# Nanobody substitutions at an aldolase interface

The target is 2,4-dihydroxyhept-2-ene-1,7-dioic acid aldolase from Rhodobacterales.

Target sequence: MADDLSSTGRFATGQAYRYMVQLCKHFAHKIPAEVEGDTGSIRFDLGTARLTASPAELTCAVSGADAAAVATLQDIIDRHLARFAFREGFANMDWSPAA

Starting nanobody, numbered sequentially along the chain: QVQLVESGGGLVQAGGSLRLSCAASGFTDDISFTGWYRQAPGKQRELVAAIFDDGDTNYADFVKGRFTISRGNAKNTVYLQMNSLSVEDTAVYYCATGVWDKVLGYDIEYWGQGTQVTVSS

Here is the predicted structure of the unmutated complex.
Amino acid sequence: MADDLSSTGRFATGQAYRYMVQLCKHFAHKIPAEVEGDTGSIRFDLGTARLTASPAELTCAVSGADAAAVATLQDIIDRHLARFAFREGFANMDWSPAA
Amino acid sequence: QVQLVESGGGLVQAGGSLRLSCAASGFTDDISFTGWYRQAPGKQRELVAAIFDDGDTNYADFVKGRFTISRGNAKNTVYLQMNSLSVEDTAVYYCATGVWDKVLGYDIEYWGQGTQVTVSS
């Protein structure tokens, strides 16, 4: 929608593709989630997450109807990445302000 | 609505073993993740081991093969078998679980109260 807010998170890692696939596979049997090439998408009821994996970085763009939805999506992504990437000391992505 | 009860902590000599249990009750039909975390005095809580709904497991580097996370035959119970314990393993151990909430469309995270593990030299 034209009024949706979005935020982009960044996580410097050499394992970006692995984490993107893990994220999408985790959600895929519950909600629409797919990987195509070096990108992934997850469609939550409250908004969307779009992931891009490069050799050195995972990015995730979340969008939702308001700031609360964006904050929830950021938290969902961070919690799951922390479980997959905890050997790298991951706590949260570097999220841009919701805009 | 979900309650987690840890058990199995206690005092053990270095080199010994403990088995921690995490029992979930309440609306637990759709557990996505169960993890064991620990927090030593003055340190941040850190993930020790995790088991996901597909059976995949993940372990912190400091585990070095000494611990095993598993799901029990009794539904909604997860174990952490801890062998070859050292004083560095002394901490409060917590379990946490993600439970899918179909109304919200994502999982909600629940935490236990923790169980003390003390390893004496």
């Amino acid at each position: 929608m034209a009024d949706d807010l979005s935020s982009t998170g960044r996580f410097a890692t050499g394992q970006a593709y692995r984490y993107m696939v893990q994220l999408c596979k985790h959600f895929a049997h519950k909600i629409p989630a797919e990987v195509e090439g070096d990108t992934g998408s997850i469609r939550f009821d409250l908004g969307t997450a779009r992931l891009t994996a490069s050799p050195a970085e995972l990015t995730c763009a979340v969008s939702g109807a308001d700031a609360a939805a964006v904050a929830t999506l950021q938290d969902i992504i961070d919690r799951h990445l922390a479980r997959f990437a905890f050997r790298e000391g991951f706590a949260n992505m570097d999220w841009s302000p919701a805009a | 609505q979900v309650q987690l009860v840890e058990s199995g902590g206690g005092l053990v000599q270095a080199g010994g073993s403990l088995r921690l249990s995490c029992a979930a009750s309440g609306f637990t039909d759709d557990i996505s993740f169960t993890g064991w975390y620990r927090q030593a005095p003055g340190k941040q809580r850190e993930l020790v081991a995790a088991i996901f709904d597909d059976g995949d497991t993940n372990y912190a580097d400091f585990v070095k093969g000494r611990f095993t996370i598993s799901r029990g035959n009794a539904k909604n119970t997860v174990y952490l078998q801890m062998n070859s314990l050292s004083v560095e393993d002394t901490a409060v151990y917590y379990c946490a679980t993600g439970v899918w909430d179909k109304v919200l469309g994502y999982d909600i995270e629940y935490w236990g109260q923790g169980t003390q593990v003390t390893v004496s030299s």

All structures and binding effects are computed rather than measured, and may be mistaken.

## F52W + W100D

In the starting binder, F52 in CDR2 rests against target R83 and F84, and W100 in CDR3 covers target F27, K30 and I31. The mutant is predicted to weaken binding, so the starting design remains the parent sequence. No reliable bound structure emerges. Aspartate probably suits the largely nonpolar patch poorly, although extra bulk at position 52 may contribute.

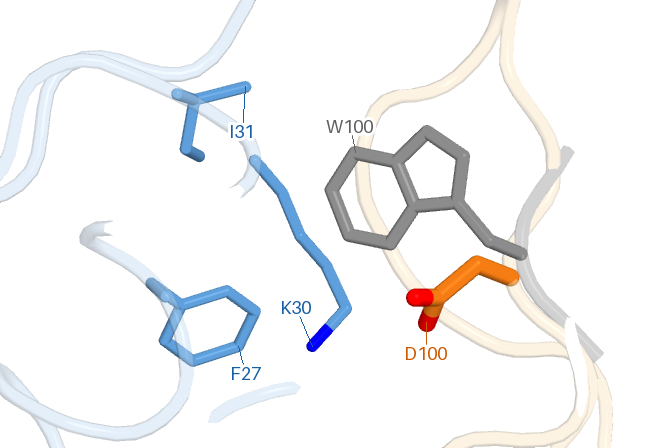
W100D is shown with the old side chain in gray, the new one in orange, and target F27, K30 and I31 in blue. Only one of the repeated predictions is pictured each time, with dashes for its possible hydrogen bonds; some don't hold up in repeat predictions, and the text doesn't count them.

## Y59R + E109D

Binder Y59 in CDR2 grazes target F86 and R87, while E109 in CDR3 forms a salt bridge with target R83. Together the substitutions are predicted to strengthen binding greatly, and both enter the parent sequence. R59 stays peripheral, but D109 pairs with both target R79 and R83, and binder D107 settles against target H80. The shorter acid plausibly sits better between the arginines, though its effect is not isolated.

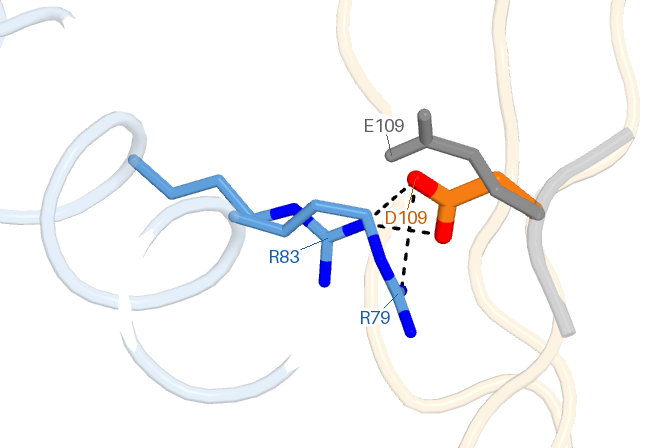
E109D is shown with target R79 and R83.

## W100L + L104R

Within CDR3, W100 lies against target F27, K30 and I31, whereas L104 only brushes target D45. A marked weakening of binding is predicted, and the mutant is dropped. Its placement is uncertain, but leucine may be too small to replace the indole ring, a loss that arginine near an acid apparently does not offset.

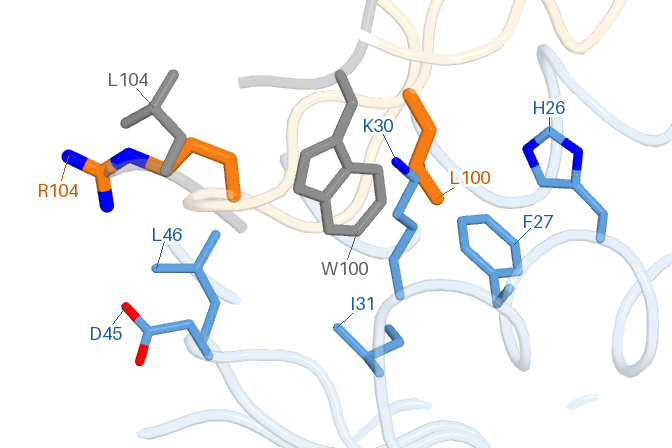
W100L + L104R is shown with target H26, F27, K30, I31, D45 and L46.

## D30G + R59Y + D109E

Binder D30 in CDR1 pairs with target K30, R59 skims target F86 and R87, and D109 bridges target R79 and R83. This mutant is predicted to weaken binding sharply and is discarded. It has no dependable bound model. The two reversions undo the earlier gain, so the cost of removing the D30 charge cannot be separated.

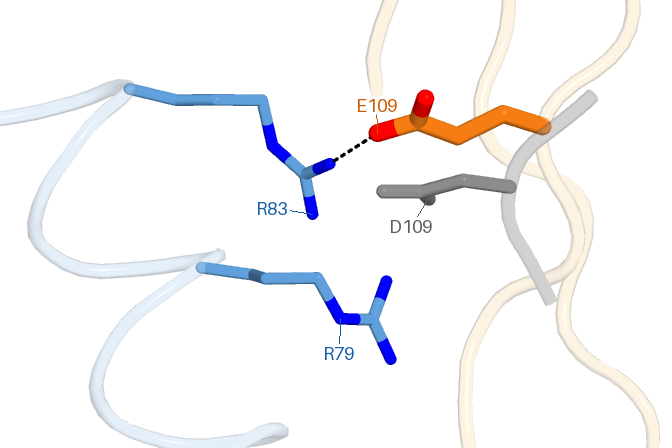
D109E appears beside target R79 and R83.

## F52E + R59Y + D109E

The same reversions now accompany replacement of binder F52, whose ring contacts target R83 and F84. Predicted binding is far weaker, and the parent sequence stands. The new contacts are unresolved. Glutamate gives up an aromatic surface, but the reversions alone could account for the decline.

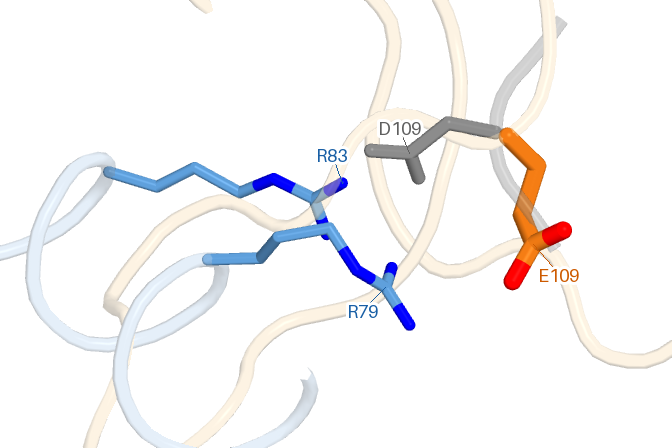
D109E is overlaid on the earlier design's pose, with target R79 and R83.

## S32T + R59Y + G98A

Binder S32 in CDR1 lightly touches target H26, R59 grazes target F86 and R87, and G98 in CDR3 has no persistent contact. The combination is predicted to strengthen binding and becomes the parent sequence. T32 now rests against target H26, A98 just reaches target R83, and Y59 remains marginal. The added methyl groups may improve the fit or steady the loops. R59 appears dispensable, which points indirectly to E109D as the source of the earlier gain.

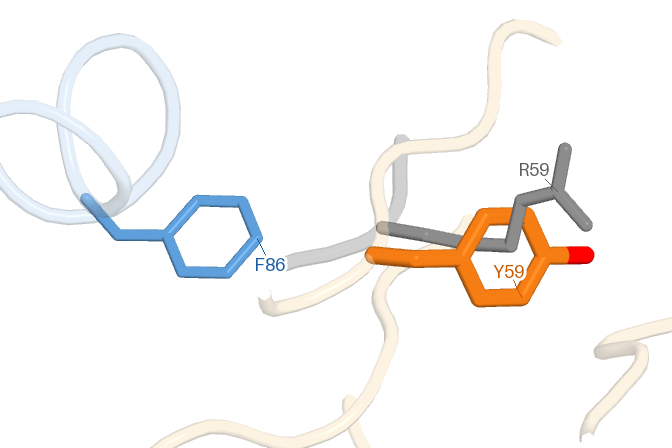
R59Y is shown with target F86.

## Y59V + D107N + D109Y

Binder Y59 skims target F86 and R87, and D109 pairs with target R79 and R83. D107 in CDR3 hydrogen-bonds to target H26 and H80 and makes a backbone hydrogen bond with R79. Replacing all three is predicted to weaken binding severely, and none is kept. No bound arrangement is trustworthy, but removing two acids beside the target's arginines is a likely cause.

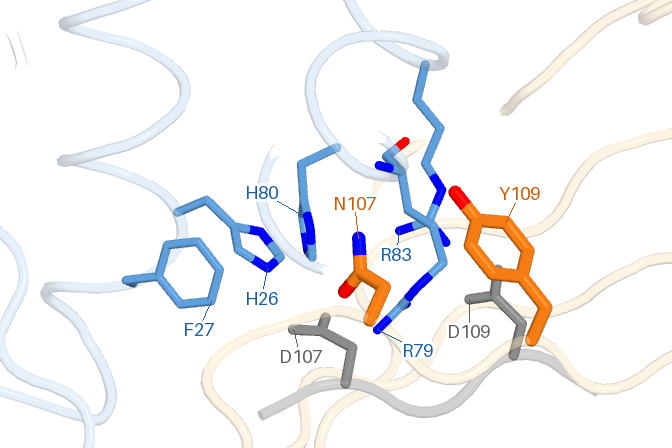
D107N + D109Y is overlaid on the earlier design's pose, with target H26, F27, R79, H80 and R83.

## F52W + W100Y

Binder F52 contacts target R83 and F84, and W100 spans target F27, K30 and I31. The exchange is predicted to weaken binding greatly and is rejected. W52 keeps both partners, whereas Y100 retains only target K30. Lost nonpolar contact with target F27 and I31 is the likelier explanation, although a penalty from W52 is not excluded.

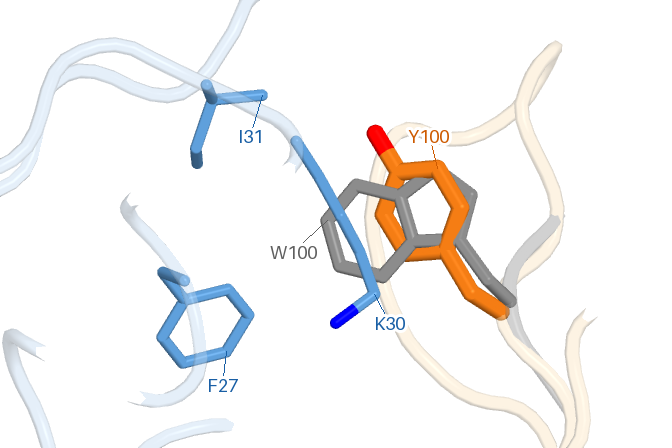
W100Y is shown with target F27, K30 and I31.

## F33W + D53H + W100Y

Binder F33 in CDR1 leans on target R83, D53 in CDR2 lacks a steady partner, and W100 covers the patch around target F27. Binding is again predicted to weaken substantially, leaving the parent sequence unchanged. The mutant cannot be placed reliably. Sharing W100Y with the previous mutant suggests a common cause without proving it.

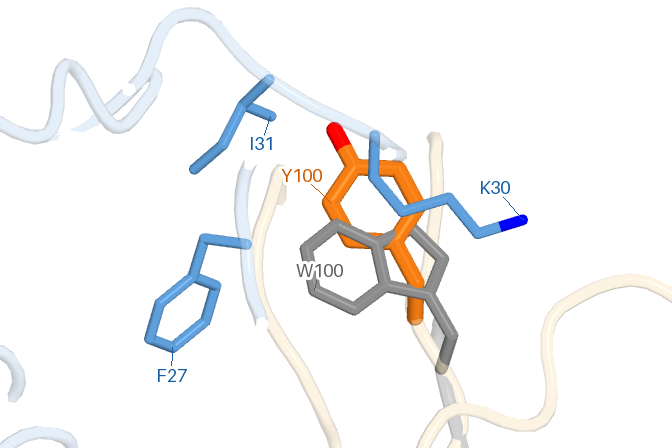
W100Y appears beside target F27, K30 and I31.

## D30G + T32S + D109E

Binder D30 pairs with target K30, T32 meets target H26, and D109 engages target R79 and R83. These substitutions are predicted to weaken binding considerably and are not retained. The binder shifts: G30 has no steady contact, S32 only grazes target H26 and K30, and E109 bridges to target R83 alone. Binder D107 gains a salt bridge with target R83, but Y106 loses target F44. Several local losses seem to unsettle the wider interface.

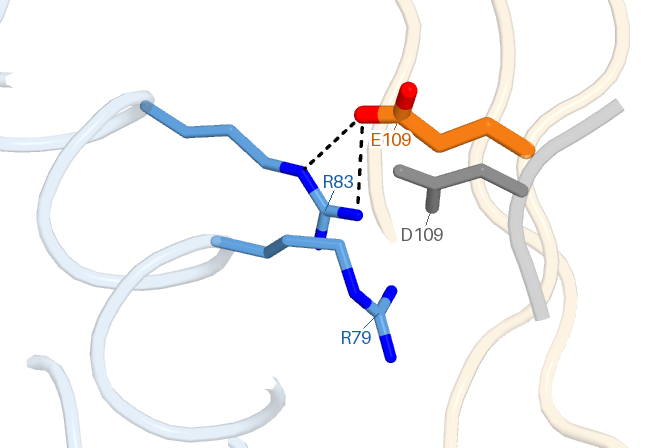
D109E is shown with target R79 and R83.

## W100E + G105I + Y106F

In CDR3, W100 covers target F27, K30 and I31, G105 brushes target I31 and F44, and Y106 nestles among target F44, L46, T72 and I76. The mutant is predicted to bind far more weakly and is set aside. No reliable complex results. A charge replacing tryptophan, or crowding at position 105, could be responsible.

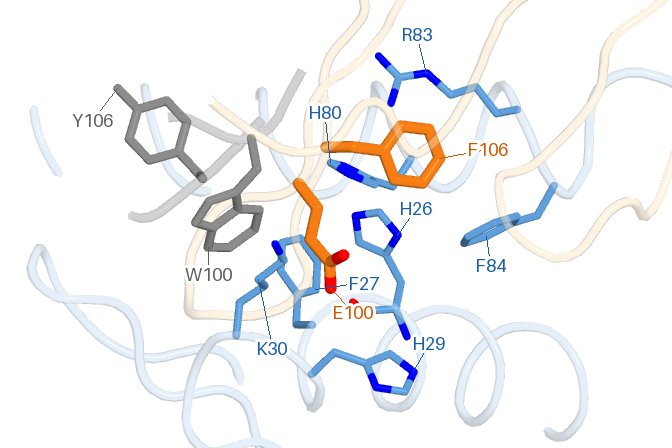
W100E + Y106F is overlaid on the earlier design's pose, with target residues including F27, K30, H80 and F84.

## D107Q + D109Q

Binder D107 hydrogen-bonds with target H26, R79 and H80, while D109 forms salt bridges with target R79 and R83. The glutamines are predicted to weaken binding greatly, and the parent sequence is kept. Their contacts are uncertain. Glutamine can hydrogen-bond but is longer and neutral, suggesting that polarity alone is insufficient here.

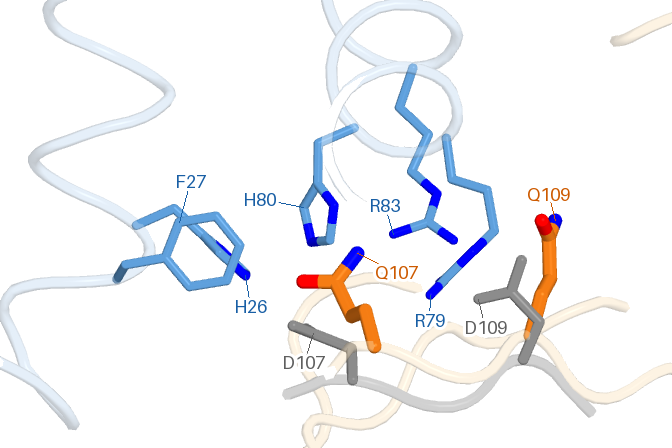
D107Q + D109Q is overlaid on the earlier design's pose, with target H26, F27, R79, H80 and R83.

## W100E + Y106K

Binder W100 and Y106 occupy the patches around target F27 and F44, respectively. A large weakening of binding is predicted, and neither substitution is carried forward. Without a dependable structure, the simplest inference is that charged side chains cover these mostly nonpolar surfaces poorly.

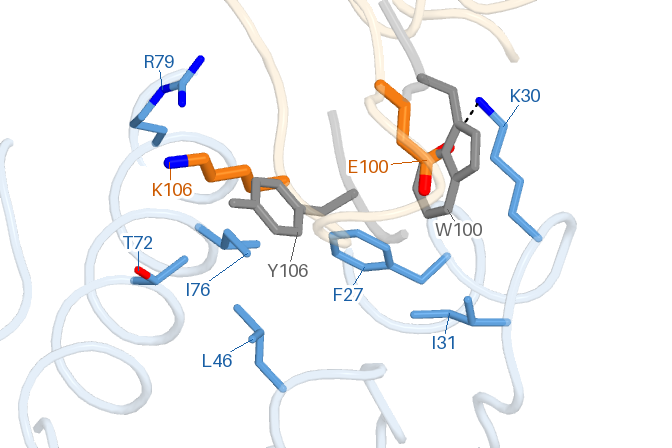
W100E + Y106K is shown with target F27, K30, I31, L46, T72, I76 and R79.

## T34S + F52Y

Binder T34 in CDR1 makes no lasting target contact, and F52 lies against target R83 and F84. This pair is predicted to strengthen binding and joins the parent sequence. Y52 preserves the ring contacts and adds a hydrogen bond to the backbone of target R83, while binder D53 gains one to target H26. The new hydroxyl is a plausible cause, although S34, still without a steady partner, could act indirectly.

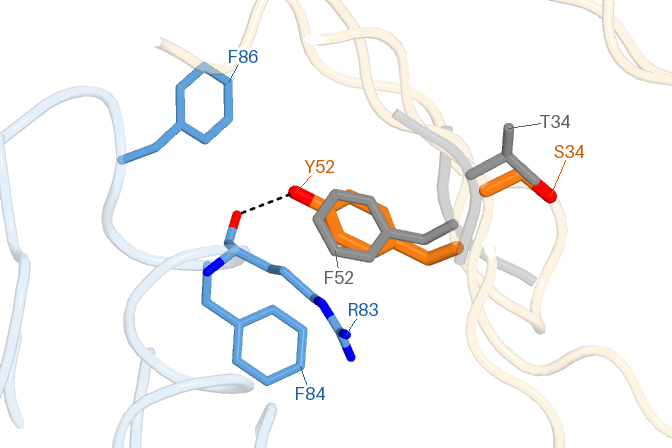
T34S + F52Y is shown with target R83, F84 and F86.

## D30K + Y106F

Binder D30 forms a salt bridge with target K30, and Y106 contacts target F44, L46, T72 and I76. Predicted binding is essentially unchanged, so the parent sequence stays. F106 keeps the same partners, suggesting that the hydroxyl matters little. The binder's new lysine lies against target K30, and binder D29 takes over the salt bridge, which may cushion the charge reversal.

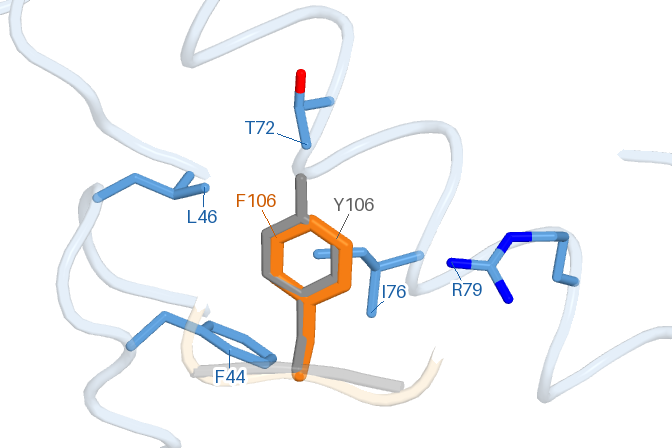
Y106F is shown with target F44, L46, T72, I76 and R79.

## D107Q + D109Y

Binder D107 again bonds with target H26, R79 and H80, and D109 with target R79 and R83. The substitutions are predicted to weaken binding sharply and are discarded. As in the other mutants lacking both acids, no reliable binding mode appears, consistent with lost charge complementarity.

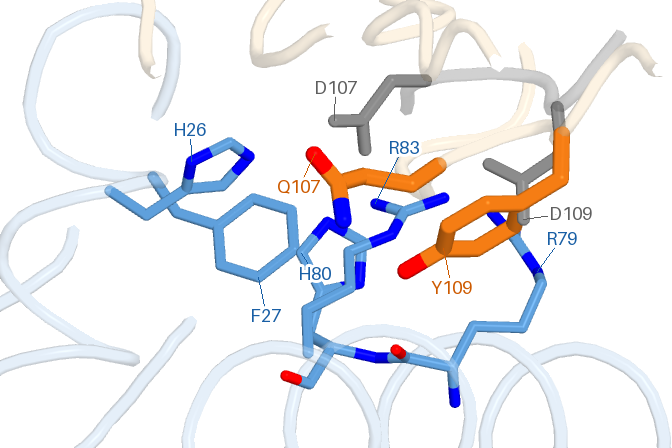
D107Q + D109Y is overlaid on the earlier design's pose, with target H26, F27, R79, H80 and R83.

## S32T + T34S + F52Y + G98A + E109D

The best design carries these five substitutions. Its interface is modelled with confidence, and it is predicted to bind far more strongly than the starting nanobody.

Final sequence: QVQLVESGGGLVQAGGSLRLSCAASGFTDDITFSGWYRQAPGKQRELVAAIYDDGDTNYADFVKGRFTISRGNAKNTVYLQMNSLSVEDTAVYYCATAVWDKVLGYDIDYWGQGTQVTVSS

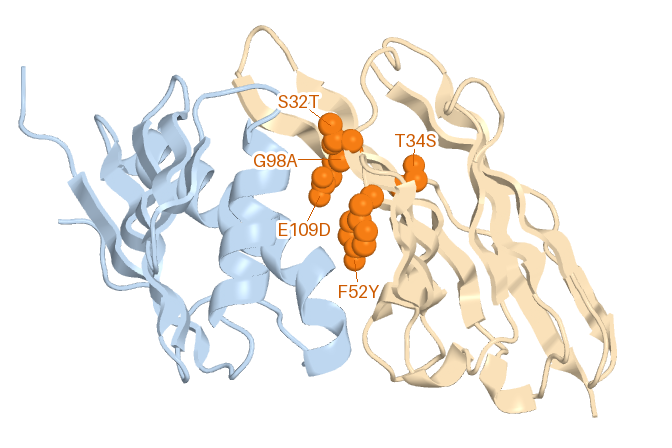
The final complex is shown with the target in pale blue, the binder in pale orange, and side chains that differ from the start as orange spheres.

The predictions favor a CDR3 that combines short acids with aromatic rings. Aspartates at binder positions 107 and 109 suit the cluster of target H26, R79, H80 and R83. Tryptophan at 100 covers target F27, K30 and I31, while tyrosine or phenylalanine at 106 fits against target F44, L46, T72 and I76.

Outside CDR3, they favor tyrosine at binder position 52, against target R83 and F84, and threonine at 32, against target H26, though each arrived with other substitutions. Binder F33 meets target R83, L47 and N58 contact target F86, and D61 pairs with target R87, but none is tested alone. An acid at binder position 29 or 30 can pair with target K30.

The changes to avoid, judging from combined substitutions, are replacing binder W100 with smaller or charged residues, neutralizing both 107 and 109, and lengthening D109 to glutamate.